# Mutating an antibody Fv against a Gimesia PRC-barrel protein

The target is a PRC-barrel domain-containing protein from Gimesia, possibly just one domain of it: MNRPTATAELEERVASRNGDPHLRSVEEITGYKIQCMEESLGHVEDMIVDTESWSLRYLVIDTRNWLPGKKVIIAFDWITHFTWDDRKAHVDLTKSQVENAPEYDPRLPVNRAYEAQLYDFYGRPTYW

The starting binder is an antibody Fv: VH: EVQLVESGGGLVQPGGSLRLSCAASGYDVSEHSSHWVRQAPGKGLEWVGYNALYMNSANYNEKFKGRFTISSDKSKNTAYLQMNSLRAEDTAVYYCSRKNRFGVLAYWGQGTLVTVSS VL: DIQMTQSPSSLSASVGDRVTITCRASQAIYSRLAWYQQKPGKAPKLLIYSASSLQTGVPSRFSGSGSGTDFTLTISSLQPEDFATYYCQEYFSISLTFGQGTKVEIK

Backbone model:
């Protein structure tokens, strides 16, 4: 049967009822620090869903404490693991990669042209 | 389908300059970073750097910073390697290369030889 | 920059032998490692990407393994056409780095 695309509200309600430790709400993950190879930087500000596959595609990272005036996105697939105790999302990226990544403008659509640039820059396998 | 053809190599004196070209076909150079890799005679492969038109930027192996410039021209679908203040140690075959969809350098030209000699 | 160290620098083997070449990164690069074959006068040819994924058209006798810092290229049954120099290359950082190469000679 069709299950609606997981939304922050739906996932949160399922987790809080009889939650399995591996299930977390999207709201809980908002605010997590991003742990790069060298250091933590920025925090999860938002998430981008692929409405064709109904999967989480990107995390939007607020970098104001480190890269003032720049927002970046990181593919959800590039997260290696979460550490819930210290509220971190771990990625196998370097500080230099994030500093030089294509800037994300939240006022513009995330289209295939932008995605191609992002994946070319990070040298990561495309999902498409 | 994707093809890369380097040109512009030749003999140049120390201190001279040379511009290499990488004519691309089968794709648009504005959509992919253009990489240069060199190989001195009898030696290994050495990454020089890339240009990414989509970011209007380039990145270089620190060894070449200040002497080499990588650029691209969308209207000619061509990438360039400008080499200045050439030294004998810059004698090498220069390849251009492009990443595939998995992010690895998979498309290569045949290379062009640069010889820096008095 | 990440440093890539290959071992051995050269080797000789007979047709049919199993050949193993190793590559070590100076820091974790996860699985962002490629292997290339290069024959004299030719451009490098991609064999393996993502440490263990076989490039289309590459014979199945080639395989890659490892993650993190230690990686291995294996040729399960060496053929005469496998005479070449082999390079590992990390593509984790912005500045890409090749190993120094391993020359494989056929007896």
């Amino acid at each position: 049967m069709n299950r609606p695309t997981a939304t922050a509200e739906l996932e949160e309600r399922v987790a809080s009822r009889n939650g399995d430790p591996h299930l977390r709400s999207v709201e809980e993950i908002t605010g997590y620090k991003i742990q790069c190879m060298e250091e933590s930087l920025g925090h999860v500000e938002d998430m981008i869903v692929d409405t064709e596959s109904w999967s989480l595609r990107y995390l939007v990272i607020d970098t104001r404490n480190w890269l003032p005036g720049k927002k970046v996105i990181i593919a959800f697939d590039w997260i290696t693991h979460f550490t819930w105790d210290d509220r971190k999302a771990h990625v196998d990226l370097t500080k230099s990669q994030v500093e030089n990544a294509p800037e994300y403008d939240p006022r513009l659509p995330v289209n295939r042209a932008y995605e191609a640039q992002l994946y070319d820059f990070y040298g990561r396998p495309t999902y498409w | 389908e994707v093809q890369l053809v380097e040109s512009g190599g030749g003999l140049v004196q120390p201190g001279g300059s040379l511009r290499l070209s990488c004519a691309a076909s089968g794709y648009d150079v504005s959509e992919h970073s253009s990489h240069w890799v060199r190989q001195a005679p009898g030696k290994g492969l050495e990454w020089v750097g890339y240009n990414a038109l989509y970011m209007n930027s380039a990145n270089y192996n620190e060894k070449f910073k200040g002497r080499f410039t990588i650029s691209s021209d969308k209207s000619k679908n061509t990438a360039y390697l400008q080499m200045n203040s050439l030294r004998a140690e810059d004698t090498a075959v220069y390849y251009c290369s492009r990443k595939n969809r998995f992010g690895v350098l998979a498309y290569w030209g045949q290379g062009t030889l640069v010889t820096v000699s008095s | 920059d990440i440093q890539m160290t290959q071992s051995p620098s050269s080797l000789s083997a007979s047709v049919g032998d199993r050949v193993t070449i190793t590559c070590r990164a100076s820091q974790a690069i996860y699985s962002r490692l490629a292997w290339y074959q290069q024959k004299p006068g030719k451009a490098p040819k991609l064999l393996i990407y993502s440490a263990s994924s076989l490039q289309t058209g590459v014979p199945s006798r080639f395989s890659g393994s490892g993650s993190g810092t230690d990686f291995t290229l294996t040729i399960s049954s060496l053929q005469p056409e496998d005479f070449a120099t082999y390079y590992c290359q990390e593509y984790f950082s912005i500045s890409l780095t090749f190993g120094q190469g391993t020359k494989v000679e056929i007896k």

The site centres on the target's helical stretch from A113 to Y122, flanked by loops carrying P102, N111 and R124 to W128. M37 and the region around Q97 also contribute. Numbering is sequential along each chain, and binder residues are marked VH or VL.

All structures and binding effects here are computed predictions, not measurements. The starting Fv, our first running best, has no reliably modelled position on the target.

## VH Y54→F and VL F92→Y

The first candidate removes a hydroxyl from CDR-H2 and adds one to CDR-L3, where neither original residue has assignable contacts. It is a poorer predicted binder. Its placement is also uncertain, so there is no structural explanation.

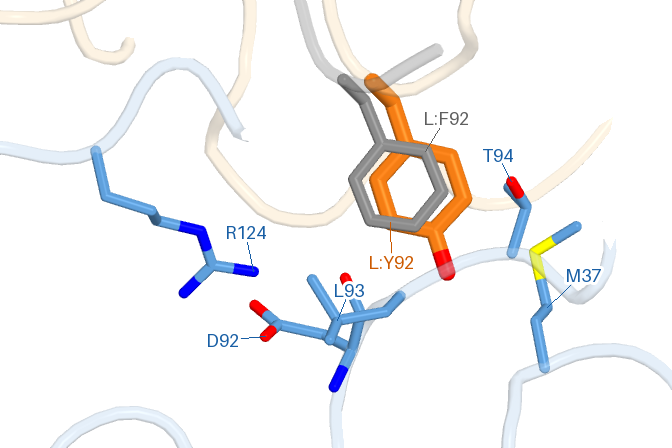
VL F92→Y near target M37 and T94, with the old side chain gray, the new one orange and target residues blue. Throughout, dashed lines are the polar contacts of just the one model drawn; a bond that most other predictions lack is treated as absent in the text.

## VL R32→N and F92→W

Still without known contacts, this candidate removes a positive charge from CDR-L1 and enlarges the CDR-L3 ring. Predicted binding is reduced. No dependable pose emerges, and the two effects cannot be separated.

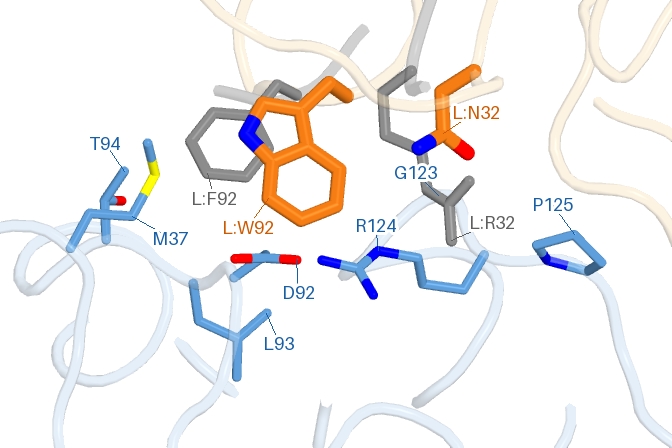
VL R32→N and F92→W near target M37, T94 and R124.

## VL I94→S

A hydrophobic CDR-L3 residue, its partners undefined, becomes small and polar. The mutation is predicted to destabilize the complex. Lost nonpolar surface could be responsible, but neither model is reliable enough to tell.

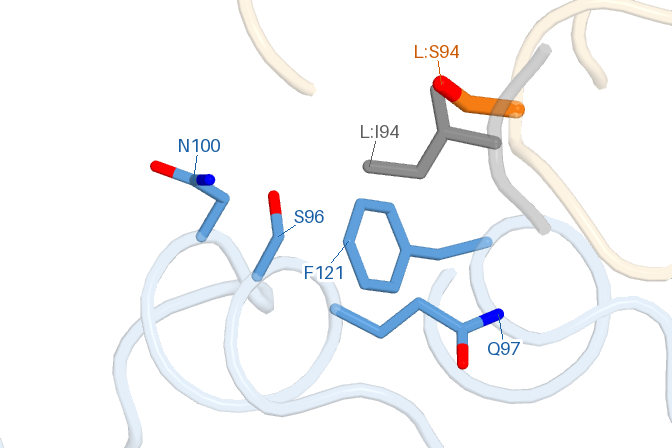
VL I94→S near target Q97, N100 and F121.

## VH S33→G and A52→L

Here CDR-H1 loses a side chain and CDR-H2 gains a larger one, again with no established contacts beforehand. Predicted binding is greatly improved, and this becomes the running best.

The Fv now docks convincingly. VH G33 hydrogen-bonds through its backbone to target D120, while VH L52 packs against target Q117 and D120. Glycine probably lets the helix approach while leucine covers the aliphatic parts of those side chains, though the credit belongs to the pair.

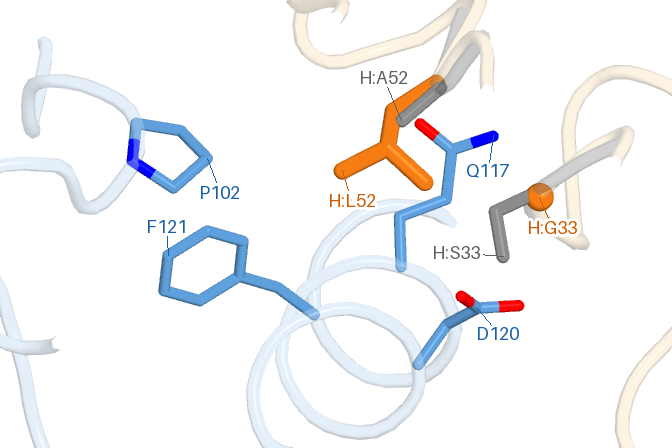
VH S33→G and A52→L in superimposed designs, beside target Q117, D120 and F121.

## VH G33→A and Y54→F

This candidate adds a methyl at VH G33, whose backbone bonds to target D120, and removes the hydroxyl of VH Y54. That tyrosine hydrogen-bonds to target N111, packs on A113 and Y114, and reaches Q117 through its backbone.

The result is a much poorer predicted binder, with no settled pose. Crowding near target D120, loss of the N111 bond, or both could explain it.

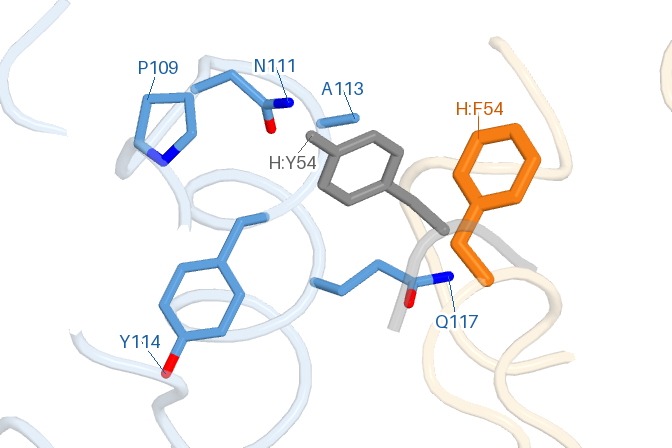
VH Y54→F near target N111, A113 and Y114.

## VH M55→Q and G103→W

VH M55, here made polar, lies against target P102, Y114, Q117 and L118, with a backbone hydrogen bond to Q117. VH G103, which takes a bulky ring, only grazes target G123 and R124.

Together they are predicted to destabilize the complex severely, and the docking becomes uncertain. An amide may suit that largely nonpolar patch poorly, or tryptophan may not fit in CDR-H3.

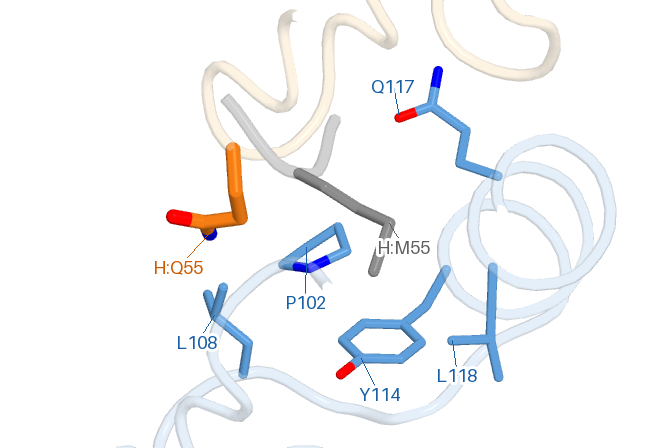
VH M55→Q in superimposed designs, beside target P102, Y114 and L118.

## VH M55→L and VL F92→L

Leucine replaces both VH M55, on the patch around target P102 and Y114, and VL F92, which packs on target M37 and T94 and bonds through its backbone to Q97. This candidate is a better predicted binder and takes over as the running best.

Both leucines keep their predecessors' contacts, and VL R32 gains a hydrogen bond to the backbone of target Y122. A subtly better hydrophobic fit is plausible, but we cannot say which leucine matters.

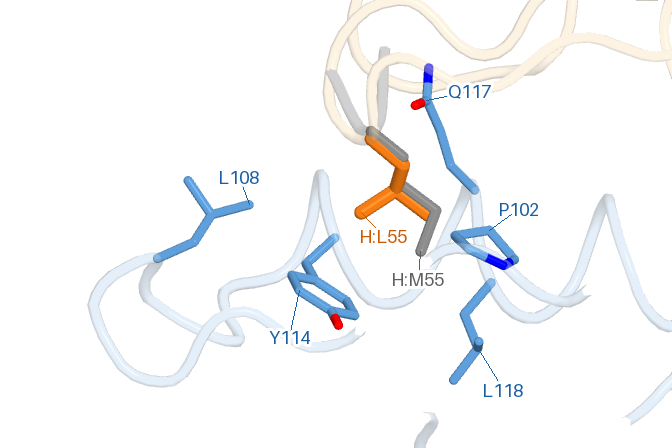
VH M55→L beside target P102, Y114, Q117 and L118.

## VH L53→P

Proline goes into CDR-H2 where VH L53 makes a backbone hydrogen bond to target Q117. Predicted binding is improved, so the mutation joins the running best.

VH P53 packs on target Q117 instead. VH E31 gains a backbone bond to Q117 and VH Y54 adds packing on target N111, while VH G33 loses its bond to target D120. Proline probably holds the loop in a shape that fits the helix, outweighing the lost bonds.

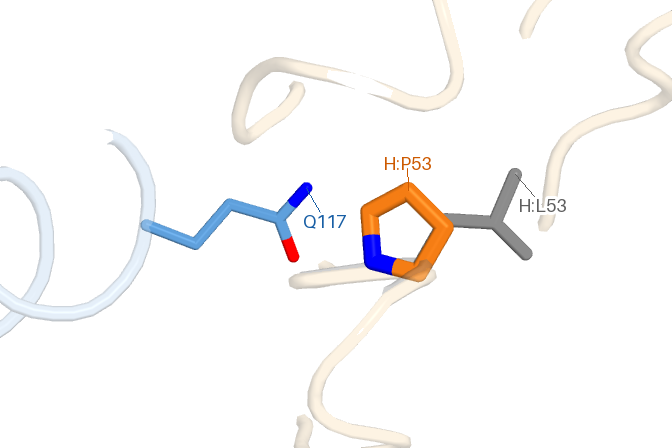
VH L53→P beside target Q117.

## VH L52→Q and Y54→Q

Both positions become glutamine. VH L52 rests on target Q117 and D120. VH Y54 by now packs on target L108, N111, A113 and Y114, and hydrogen-bonds to N111, Q117 and the P109 backbone.

Predicted binding is sharply reduced, and the model cannot place the Fv with confidence. Flexible amides probably cannot replace these packing surfaces, although either mutation might dominate.

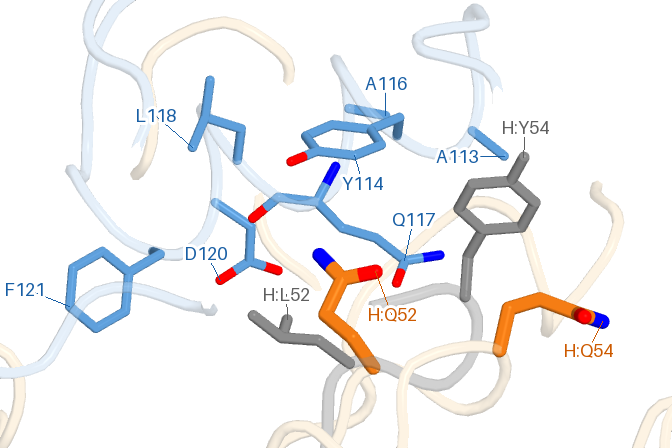
VH L52→Q and Y54→Q in superimposed designs, near target Y114, Q117 and D120.

## VH L52→V

This mutation shortens the leucine lying on target Q117 and D120 while keeping it hydrophobic. It gives a far poorer predicted binder with no trustworthy pose. Hydrophobicity alone seems insufficient: valine has less reach and branches closer to the backbone.

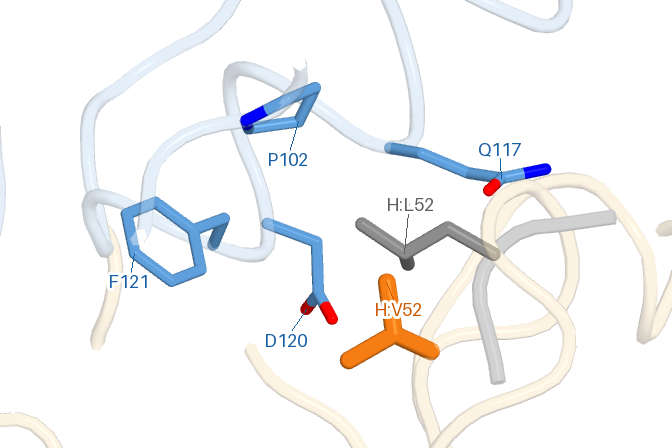
VH L52→V near target Q117, D120 and F121.

## VH L52→A and P53→L

Two starting residues return, replacing the leucine on target Q117 and D120 and the proline on Q117. The pair is predicted to destabilize the complex greatly.

VH A52 touches only target Q117, and VH L53 scarcely reaches it. VH G33 recovers its bond to target D120, but VH E31 loses its bond to Q117. Thinner packing and a looser loop probably both contribute.

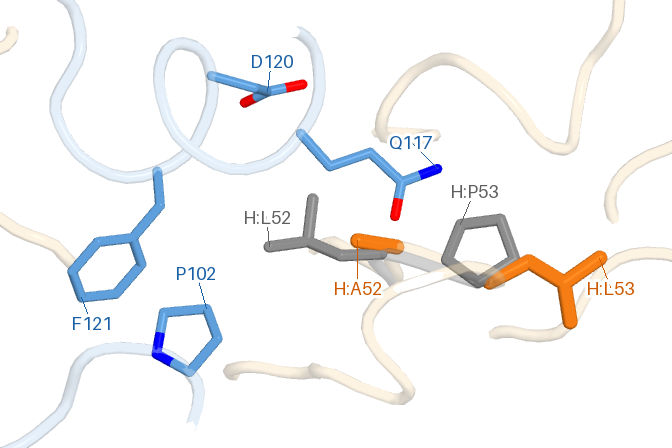
VH L52→A and P53→L beside target Q117 and D120.

## VH L55→H and N59→V

Histidine replaces VH L55, which packs on target P102, Y114 and Q117 and bonds to Q117 through its backbone. Valine replaces VH N59, which just brushes target F121. Predicted binding is much reduced.

VH H55 still packs on target P102 and Y114 and hydrogen-bonds to Q117 and the E103 backbone, while VH V59 makes no lasting contact. VH Y54 gains packing on target Q117, but VH S30 and E31 lose their backbone bonds to it, and E31 leaves target A113. Histidine may shift the helix away from CDR-H1, though valine could share the blame.

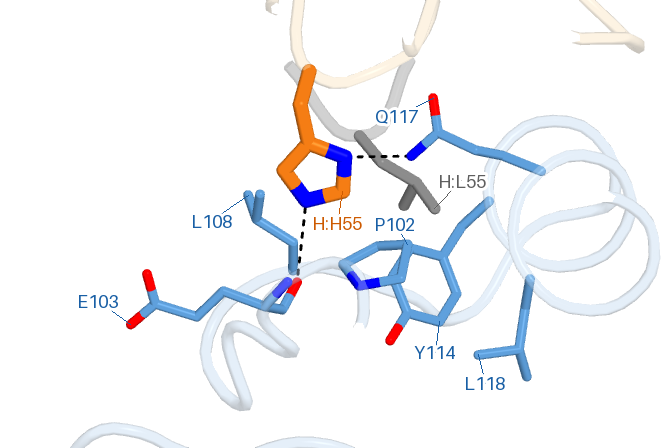
VH L55→H beside target P102, E103, Y114 and Q117.

## VH R101→S and F102→P

In CDR-H3, VH R101 pairs backbone to backbone with target T126 and also hydrogen-bonds to the main chain of T126 and W128. VH F102 lightly touches target G123 to P125. With serine and proline there, predicted binding is essentially unchanged, and the running best stays.

VH S101 keeps the backbone pairing and bonds to target T126, while VH P102 remains peripheral. The main chain may matter more here than the side chains.

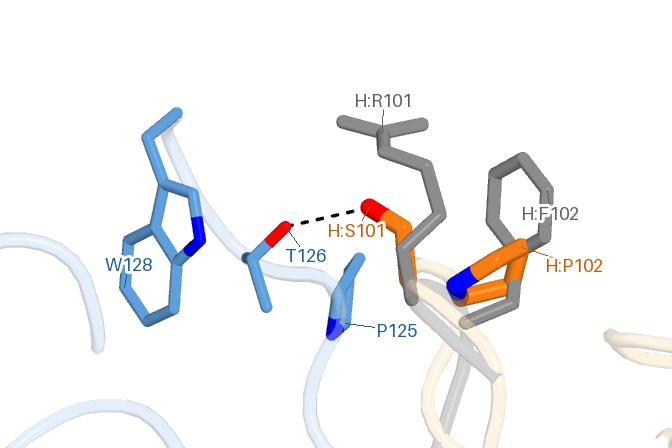
VH R101→S and F102→P beside target P125, T126 and W128.

## VH G33→T

Threonine adds a branched polar side chain at VH G33, which now only skims target Q117 and D120. The candidate is a much poorer predicted binder.

VH T33 packs on target D120 and bonds to it through both backbone and side chain. However, D120 loses its hydrogen bond with VH H35, its salt bridge with VH K99 and its packing with VH L52, which gains contact with target F121. Threonine seems to displace better partners. A need for space here would also fit the serine and alanine designs.

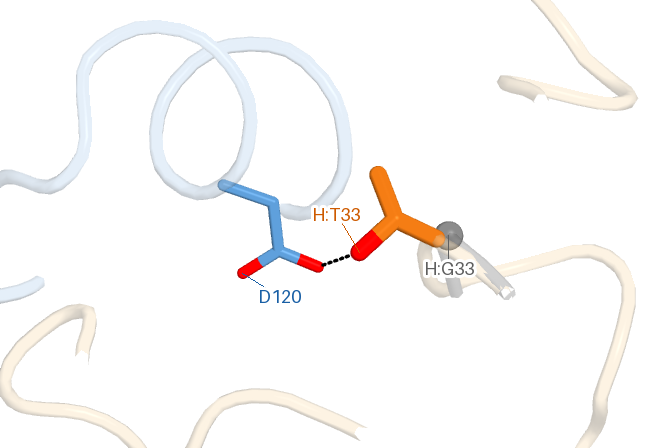
VH G33→T beside target D120.

## The resulting Fv and what the target favors

The best design overall carries VH S33→G, A52→L, L53→P and M55→L with VL F92→L. It is a far better predicted binder than the start, with a confidently modelled interface: VH: EVQLVESGGGLVQPGGSLRLSCAASGYDVSEHGSHWVRQAPGKGLEWVGYNLPYLNSANYNEKFKGRFTISSDKSKNTAYLQMNSLRAEDTAVYYCSRKNRFGVLAYWGQGTLVTVSS VL: DIQMTQSPSSLSASVGDRVTITCRASQAIYSRLAWYQQKPGKAPKLLIYSASSLQTGVPSRFSGSGSGTDFTLTISSLQPEDFATYYCQEYLSISLTFGQGTKVEIK

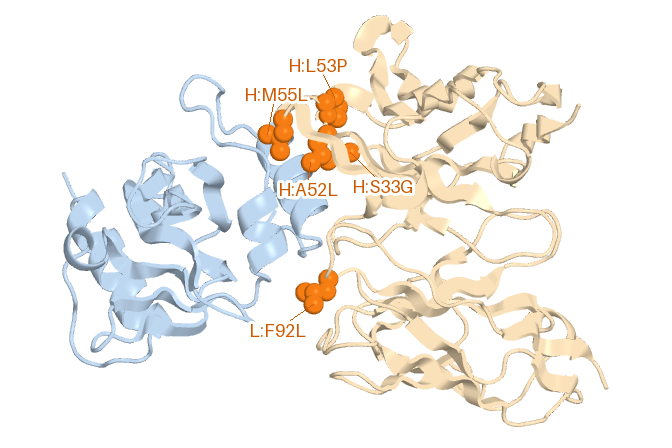
The whole final complex, target pale blue and binder pale orange, with side chains that differ from the start as orange spheres.

The predictions favor a close fit around target Q117 and D120. Q117 takes backbone hydrogen bonds from VH S30, E31, Y54 and L55, with VH P53 packed against it. D120 is held by polar VH H35 and positively charged VH K99, with glycine at VH 33 leaving room and leucine at VH 52 supplying packing.

Tyrosine at VH 54 offers a ring and a hydroxyl near target N111, and leucine at VH 55 covers target P102 and Y114, though neither position was varied alone. VL L92 and I94 add nonpolar contacts around target M37 and Q97, and VL R32 bonds to the target backbone at Y122 and G123. VH 101 and 102 appear more tolerant.

The predictions argue against a side chain at VH 33, a shorter one at VH 52 and, less certainly, polar replacements at VH 52, 54 and 55 or VL 94. A new hydrogen bond is a poor trade when it disturbs the existing grip on target Q117 or D120.